The target is PP2-B10, an F-box protein from the lamiid group of flowering plants. Its binding site is a patch of loops rich in aromatic side chains, with backbone groups available for hydrogen bonding.

Target sequence: MVSARELVISWGDTPHYWAWSSNPDSRFSEVANLRFVCWLDMRGKIETRLLSERTKYVAYLVFKLAGGYYGLETANAFVRFIDCESNDEAEERASVVSLSVQGPDENQSKRRVDGWMEIEMGNFFNNAGEDGDVEARLMEIRRLLAKGGLIVQGMEFRPE

Starting minibinder, 63 residues: NMEPLKEKLKKFSVEELRKILLGPEKEYRKIIEKLLREEGIEVTPEAIQELRYIAWEVLQEKQ

Co-folded model of the target and the binder:
């Protein structure tokens, strides 16, 4: 898993936007707590040379929601090979995701056994690592709604 | 540099503050740009987000 501290988080070093704390359920020393942003943008990167050959991988955001969360109903997510596809190209095909709890039958997120939630961001095929690094990105930068209450453990890349 | 803007925002109604936070971009951008220009602050994405943060902070204090 790419920890929240290893992610590139827009405004991540501004304490009244993002706060960093320990969480007993996290495997990492710190998790990222969204206090307030309008511009939500998080990016995780992984080297495909370190991954299994001829294997499909799925990227997940691993998160929780604080009480009183808001503005998390709509975001975009994608996965891309950094050297093969531009951000603009990937954004055109990005999935629409919802981080909020809508109801028992409408949630894209799944509960994990460790008490965290996860939501699929995208997938890729790793042949032999020749396509370079992969970036997974979750963002809401179009409507710029005020957002808060997201707690991020990290991004997990799993073989399928 | 944002302190005079916080004092101005404290005079806004709850409804006006909600327009800054939840309204259409064309509407809240007009309000924000006017406020920033009145204080001689360059209109940037950073300044817009900071002013909207201050509006959110003021709204919490009123509710």
């Amino acid at each position: 898993m790419v920890s929240a501290r290893e992610l590139v988080i827009s405004w991540g070093d501004t304490p009244h936007y993002w706060a960093w704390s320990s969480n007993p359920d996290s495997r990492f020393s710190e998790v990222a707590n969204l206090r307030f942003v309008c511009w939500l943008d998080m990016r995780g990167k992984i080297e495909t040379r370190l991954l299994s050959e001829r294997t499909k991988y799925v990227a997940y955001l691993v998160f929780k929601l604080a009480g009183g969360y808001y503005g998390l109903e709509t975001a975009n997510a994608f996965v891309r090979f950094i050297d093969c596809e531009s951000n603009d190209e990937a954004e055109e095909r990005a999935s629409v995701v919802s981080l909020s709890v809508q109801g028992p039958d409408e949630n894209q997120s799944k509960r994990r056994v460790d008490g965290w939630m996860e939501i699929e961001m995208g997938n890729f095929f790793n042949n032999a690592g020749e396509d370079g690094d992969v970036e997974a990105r979750l963002m809401e930068i179009r409507r710029l709604l005020a957002k808060g209450g997201l707690i991020v453990q990290g991004m997990e890349f799993r073989p399928e | 540099n944002m302190e005079p803007l916080k004092e101005k925002l404290k005079k806004f109604s709850v409804e006006e503050l909600r327009k800054i936070l939840l309204g259409p971009e064309k509407e809240y951008r007009k309000i924000i740009e006017k406020l920033l220009r009145e204080e001689g602050i360059e209109v940037t994405p950073e300044a817009i987000q900071e002013l909207r943060y201050i509006a959110w902070e003021v709204l919490q204090e009123k509710q």

All structures and binding effects here are computed predictions, and none has been tested experimentally.

The starting binder docks mainly through helix 4, using Glu46, Gln49, Glu50, Arg52, Tyr53 and Trp56, while Leu21 on helix 2 rests against target Phe36. Each variant makes one swap in the current lead, meaning the best design so far.

With Gln49→Asp, the binder is predicted to bind more weakly than the starting design. Gln49 nestles among target Trp11, Tyr17, Val37 and Cys38 and hydrogen-bonds to the backbone of Cys38 and Trp39. The aspartate variant has no reliable pose, perhaps because its shorter, charged side chain cannot donate a hydrogen bond.

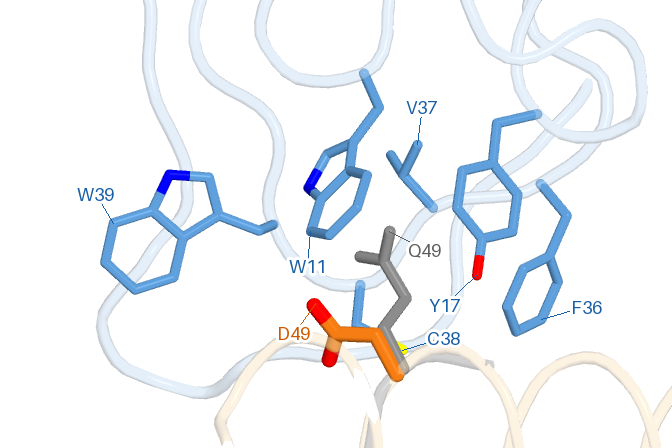
Gln49→Asp laid onto the earlier design's pose, with the old side chain gray, the new one orange, and target residues including Trp11, Tyr17 and Cys38 blue. Dashes in these pictures mark polar contacts in a single prediction; the description keeps to bonds found in a majority of the models.

With Glu50→Ile in place, the binder's hold is expected to loosen. Glu50 hydrogen-bonds to target His16 and Tyr17. Isoleucine's hydrocarbon side chain cannot do that, which may be why this variant cannot be placed with confidence.

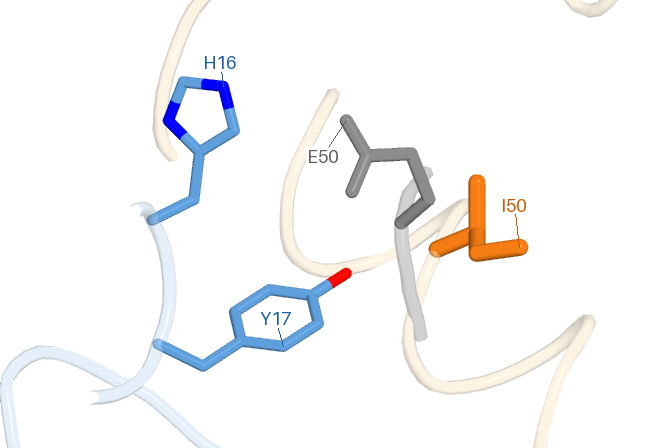
Glu50→Ile beside target His16 and Tyr17.

For Gln49→Glu, predicted binding goes down. Glutamate has glutamine's reach, yet no dependable pose emerges. That suggests the target backbone around Cys38 needs the amide's hydrogen-bond donor, tolerates a negative charge poorly, or both.

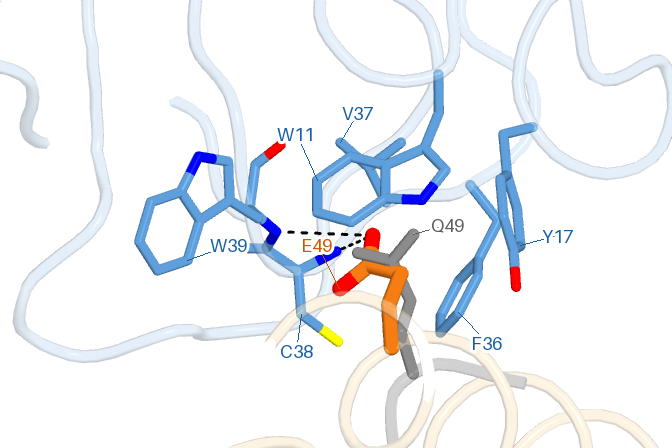
Gln49→Glu with target Trp11, Tyr17 and Phe36 through Trp39.

When the binder is modified by Gln49→Ser, its computed affinity falls. The docking becomes uncertain. Serine is neutral and can donate a hydrogen bond, but it is probably too short to reach the target backbone or fill the space beside Trp11 and Tyr17.

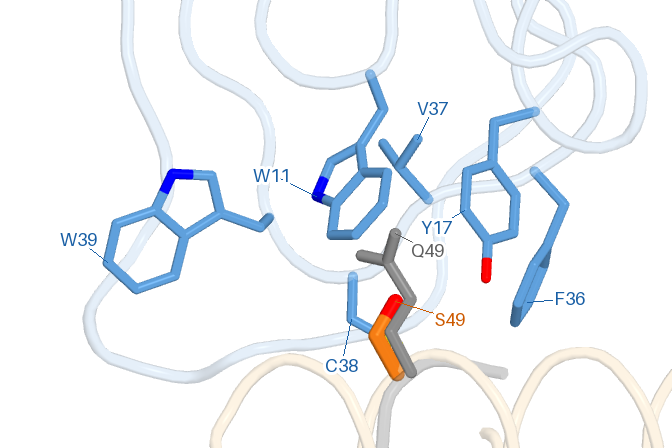
Gln49→Ser among target residues including Trp11, Tyr17 and Cys38.

Built into the current lead, Tyr53→Glu loosens modeled binding. The tyrosine ring lies against target His16, Tyr17 and Phe36, whereas the glutamate variant finds no convincing pose. A carboxylate is likely a poor substitute for a broad ring in such aromatic surroundings.

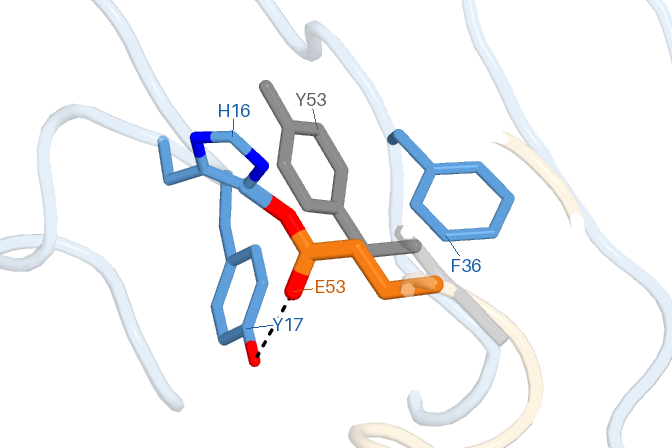
Tyr53→Glu with target His16, Tyr17 and Phe36.

Applied to the current lead, still the starting design, Gln49→Asn is predicted to disfavor binding. Asparagine keeps the amide but is one methylene shorter, and the binder's placement is unreliable. Taken with the glutamate result, this suggests that bonding to the target backbone here takes both the amide and the reach.

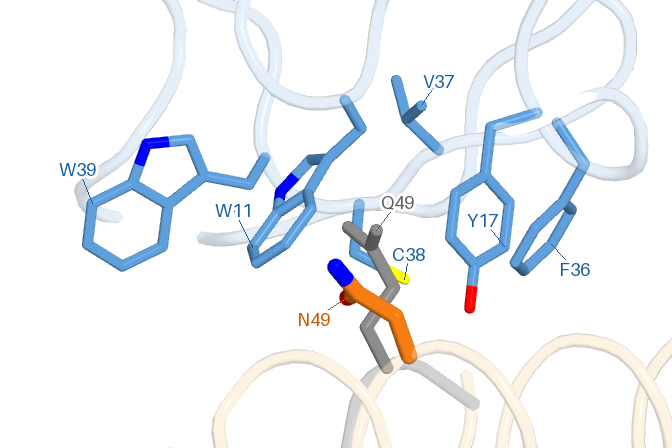
Gln49→Asn near target Trp11, Tyr17, Cys38 and Trp39.

The Arg52→Met variant is predicted to bind more strongly and becomes the current lead. Arginine touches target Cys38 and hydrogen-bonds to the backbone of Leu144. Methionine gives up that bond and packs against target Phe36, Cys38 and Leu144, a hydrophobic patch that plausibly suits a flexible, nonpolar chain. Elsewhere, binder Glu25 and Ile48 gain contact with target Leu144, and binder Pro45 with target Trp39, while Gln49 loses its bond to the Trp39 backbone.

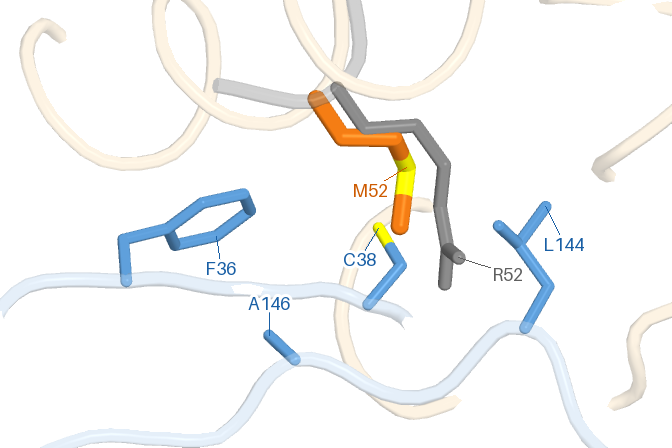
Arg52→Met with target Phe36, Cys38, Leu144 and Ala146.

Once Ile32→Glu is present on helix 3, the binder's grip is expected to slacken. Ile32 only grazes target Leu144, and glutamate makes no lasting contact. Binder Arg29 and Gln49 gain bonds to the backbone of target Arg143 and Trp39, respectively, but Glu25 leaves target Leu144 and Glu50 stops bonding to target Tyr17. The cost may therefore be indirect, arising from a shift in how the binder sits.

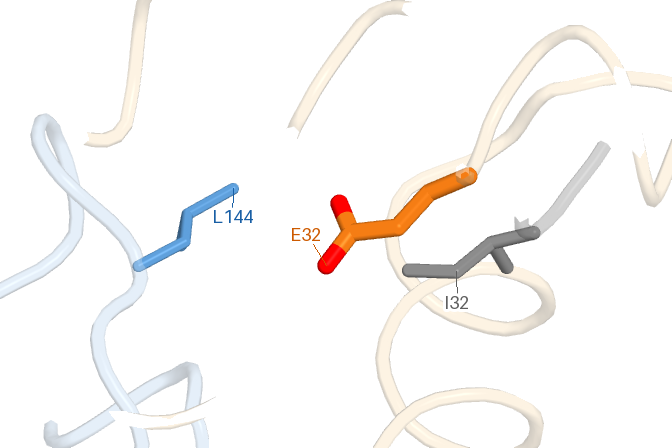
Ile32→Glu with target Leu144.

For Glu46→Asp, computed binding goes up, and the swap joins Met52 in the current lead. Glutamate simply rests against target Trp11, whereas aspartate hydrogen-bonds to it. The charge is unchanged, so the shorter chain probably positions the carboxylate better. Binder Gln49 also gains packing against target Phe36 and a bond to its backbone, although Glu50 loses a backbone hydrogen bond with target Tyr17.

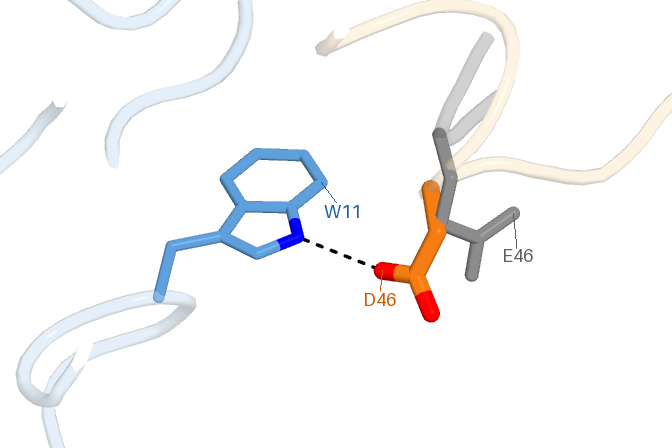
Glu46→Asp beside target Trp11.

Changing a binder loop through Glu25→Ala lowers predicted affinity. Glu25 lies against target Arg143 and Leu144, while alanine keeps no steady contact, and binder Gln49 also loses its packing on target Phe36. Glutamate's length, and possibly its charge near the arginine, seem useful here.

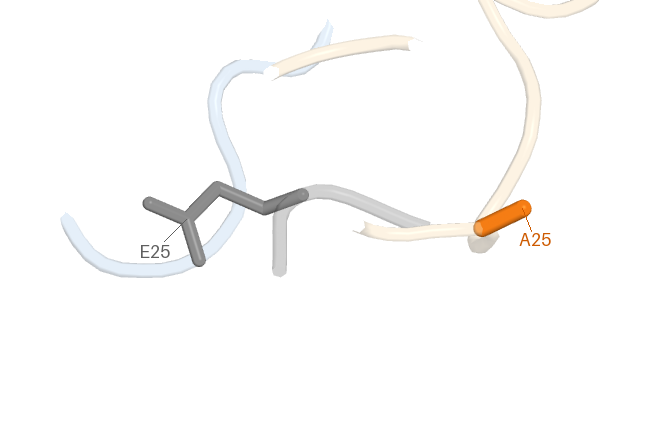
Glu25→Ala, with the old binder laid onto the new pose and no target residue close enough to draw.

Engineered into the current lead, Met52→Leu greatly weakens modeled binding. Leucine touches the same target residues, Phe36, Cys38 and Leu144, so its own contacts don't explain the drop. The losses appear elsewhere: binder Leu21 leaves target Ala146, Gln49 stops packing on target Phe36, and Trp56 loses its hydrogen bond to target Tyr70. The branched side chain may nudge the binder out of its close fit.

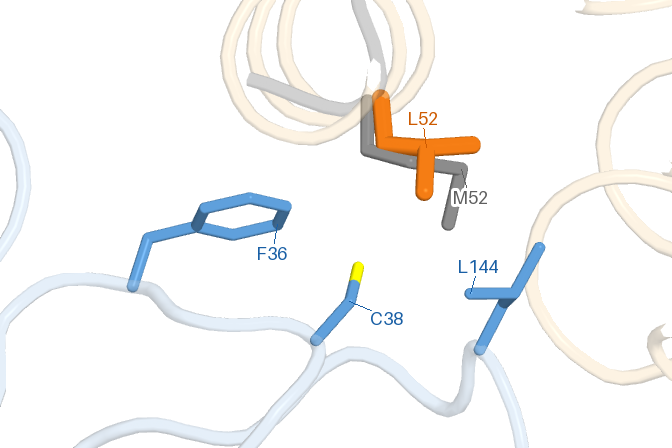
Met52→Leu with target Phe36, Cys38 and Leu144.

Applied to the current lead, Met52→Trp is expected to disfavor binding strongly. No trustworthy pose remains. The rigid indole is probably too bulky for the space methionine occupies between target Phe36, Cys38 and Leu144.

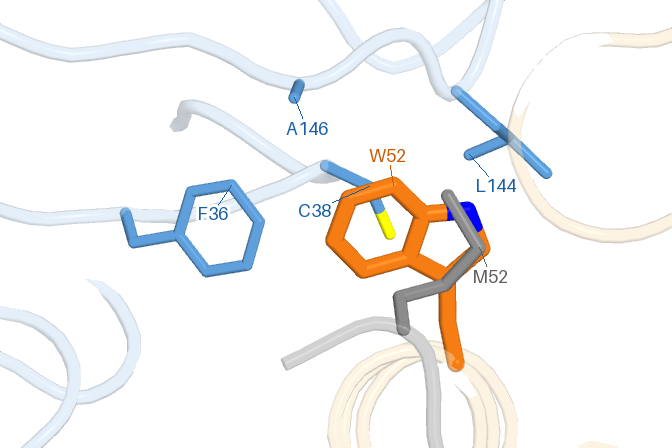
Met52→Trp with target Phe36, Cys38, Leu144 and Ala146.

The Gln49→Phe variant is predicted to bind far more weakly than the current lead. In that lead, Gln49 contacts target Trp11, Tyr17 and Phe36 through Cys38, bonding to the backbone of Phe36 and Cys38. Phenylalanine leaves the docking unresolved. Aromatic neighbors apparently cannot make up for the added bulk and the missing amide.

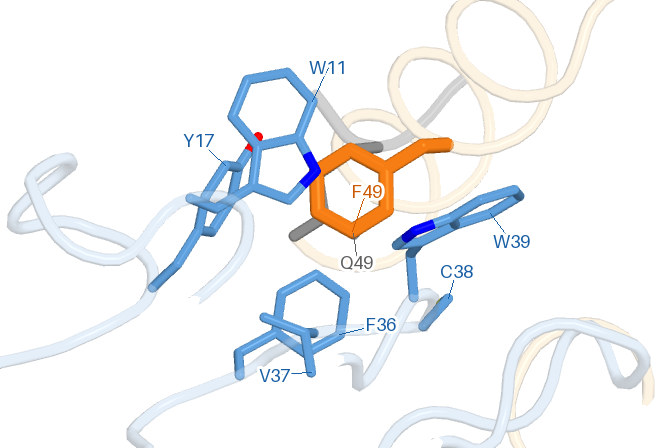
Gln49→Phe among target residues including Trp11, Tyr17 and Phe36.

With Gln49→Val present, the modeled hold loosens sharply. The binder has no well-defined placement. Valine is short and nonpolar, so it likely forfeits both the bonds to the target backbone and much of glutamine's packing.

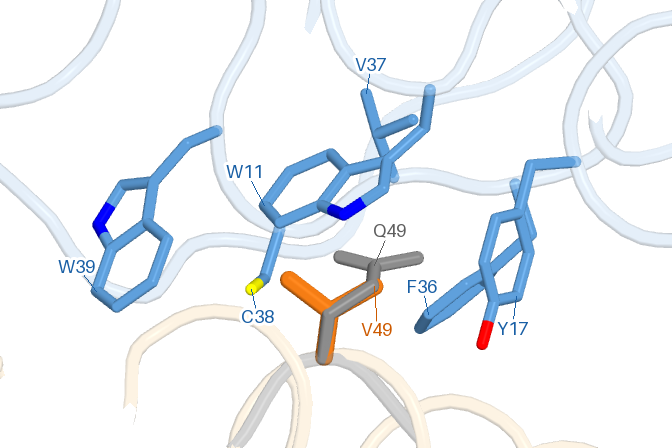
Gln49→Val laid onto the earlier design's pose, with target Trp11, Tyr17 and Phe36 through Trp39.

As for Gln49→Ile, predicted binding drops steeply. An extra carbon relative to valine does not restore a credible pose. This fits the view that hydrophobic packing cannot replace glutamine's bonds to the backbone of target Phe36 and Cys38.

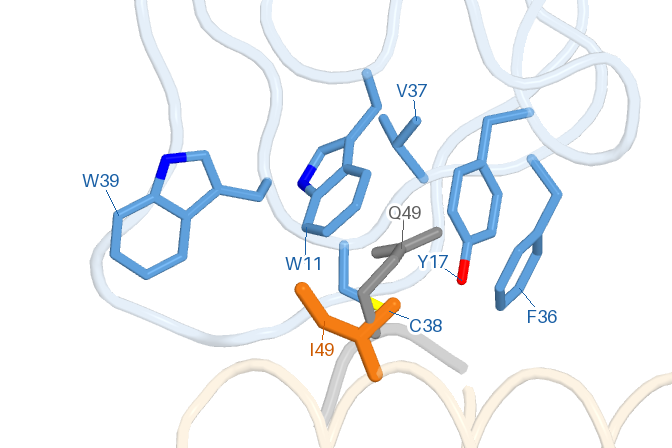
Gln49→Ile near target Trp11, Tyr17, Phe36 and Cys38.

When Gln49→Asp is made again, now alongside Met52 and Asp46, computed affinity falls a long way. As before, the binder cannot be docked reliably. The gains at neighboring positions apparently do not relieve the need for glutamine's length and amide.

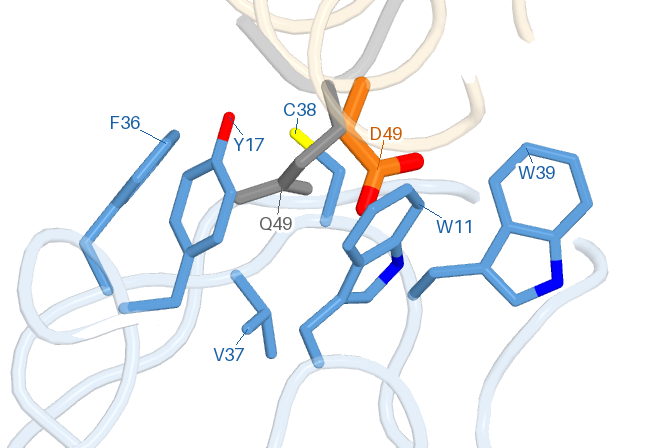
Gln49→Asp with target Trp11, Tyr17 and Phe36 through Trp39.

Introduced on helix 4, Glu57→Arg tightens predicted binding and is carried forward. Neither residue makes steady contact with the target. The one gain is a hydrogen bond from binder Glu50 to target His16, which the starting design also shows. Reversing the charge may alter the electrostatics along the helix, but the contacts don't establish a cause.

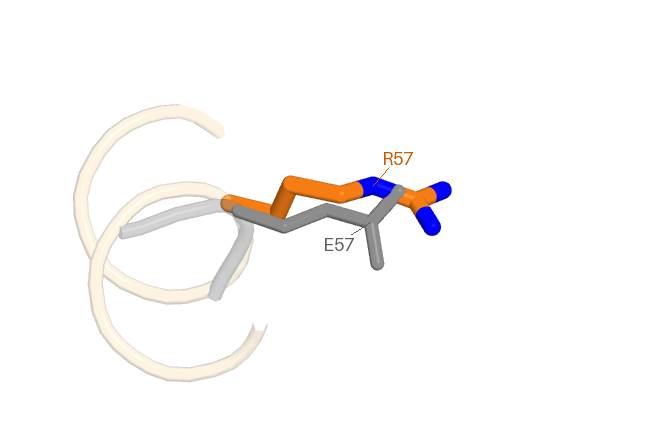
Glu57→Arg, with no target residue close enough to draw.

The best design overall carries Glu46→Asp + Arg52→Met + Glu57→Arg. It is predicted to bind far better than the start, with a confidently modeled interface.

Final sequence: NMEPLKEKLKKFSVEELRKILLGPEKEYRKIIEKLLREEGIEVTPDAIQELMYIAWRVLQEKQ

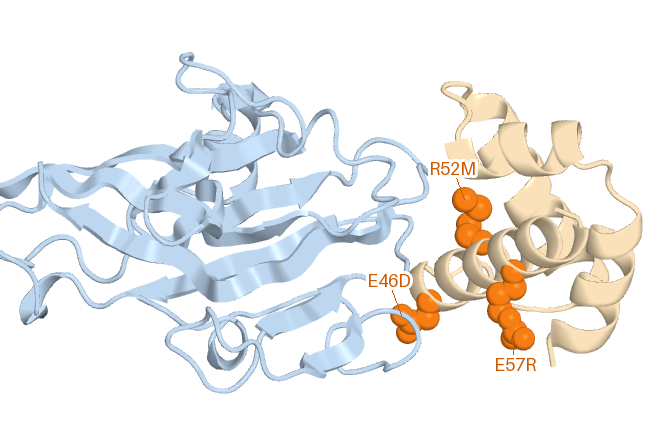
The final complex, with the target pale blue, the binder pale orange, and the side chains from Glu46→Asp + Arg52→Met + Glu57→Arg as orange spheres.

Against this target, the predictions favor a helix centered on Gln49, whose long, neutral amide reaches the backbone of target Phe36 and Cys38. Beside it, they favor a short acid at 46 for target Trp11, glutamate at 50 for target His16 and Tyr17, and flexible, unbranched methionine at 52 for target Phe36, Cys38 and Leu144. Aromatic Tyr53 covers target His16, Tyr17 and Phe36. Toward the edges, Glu25, Ile32 and Arg57 each fare better than the one alternative compared.

In the final model, binder Trp56 meets target Phe36 and Tyr70, Leu21 meets target Phe36 and Ala146, and Arg29 and Ile48 meet target Trp39 and Leu144, though no variant tests these positions. The predictions argue against shortening, acidifying or removing the amide side chain at 49, and against leucine or tryptophan at 52, isoleucine at 50, alanine at 25, and glutamate at 32 or 53.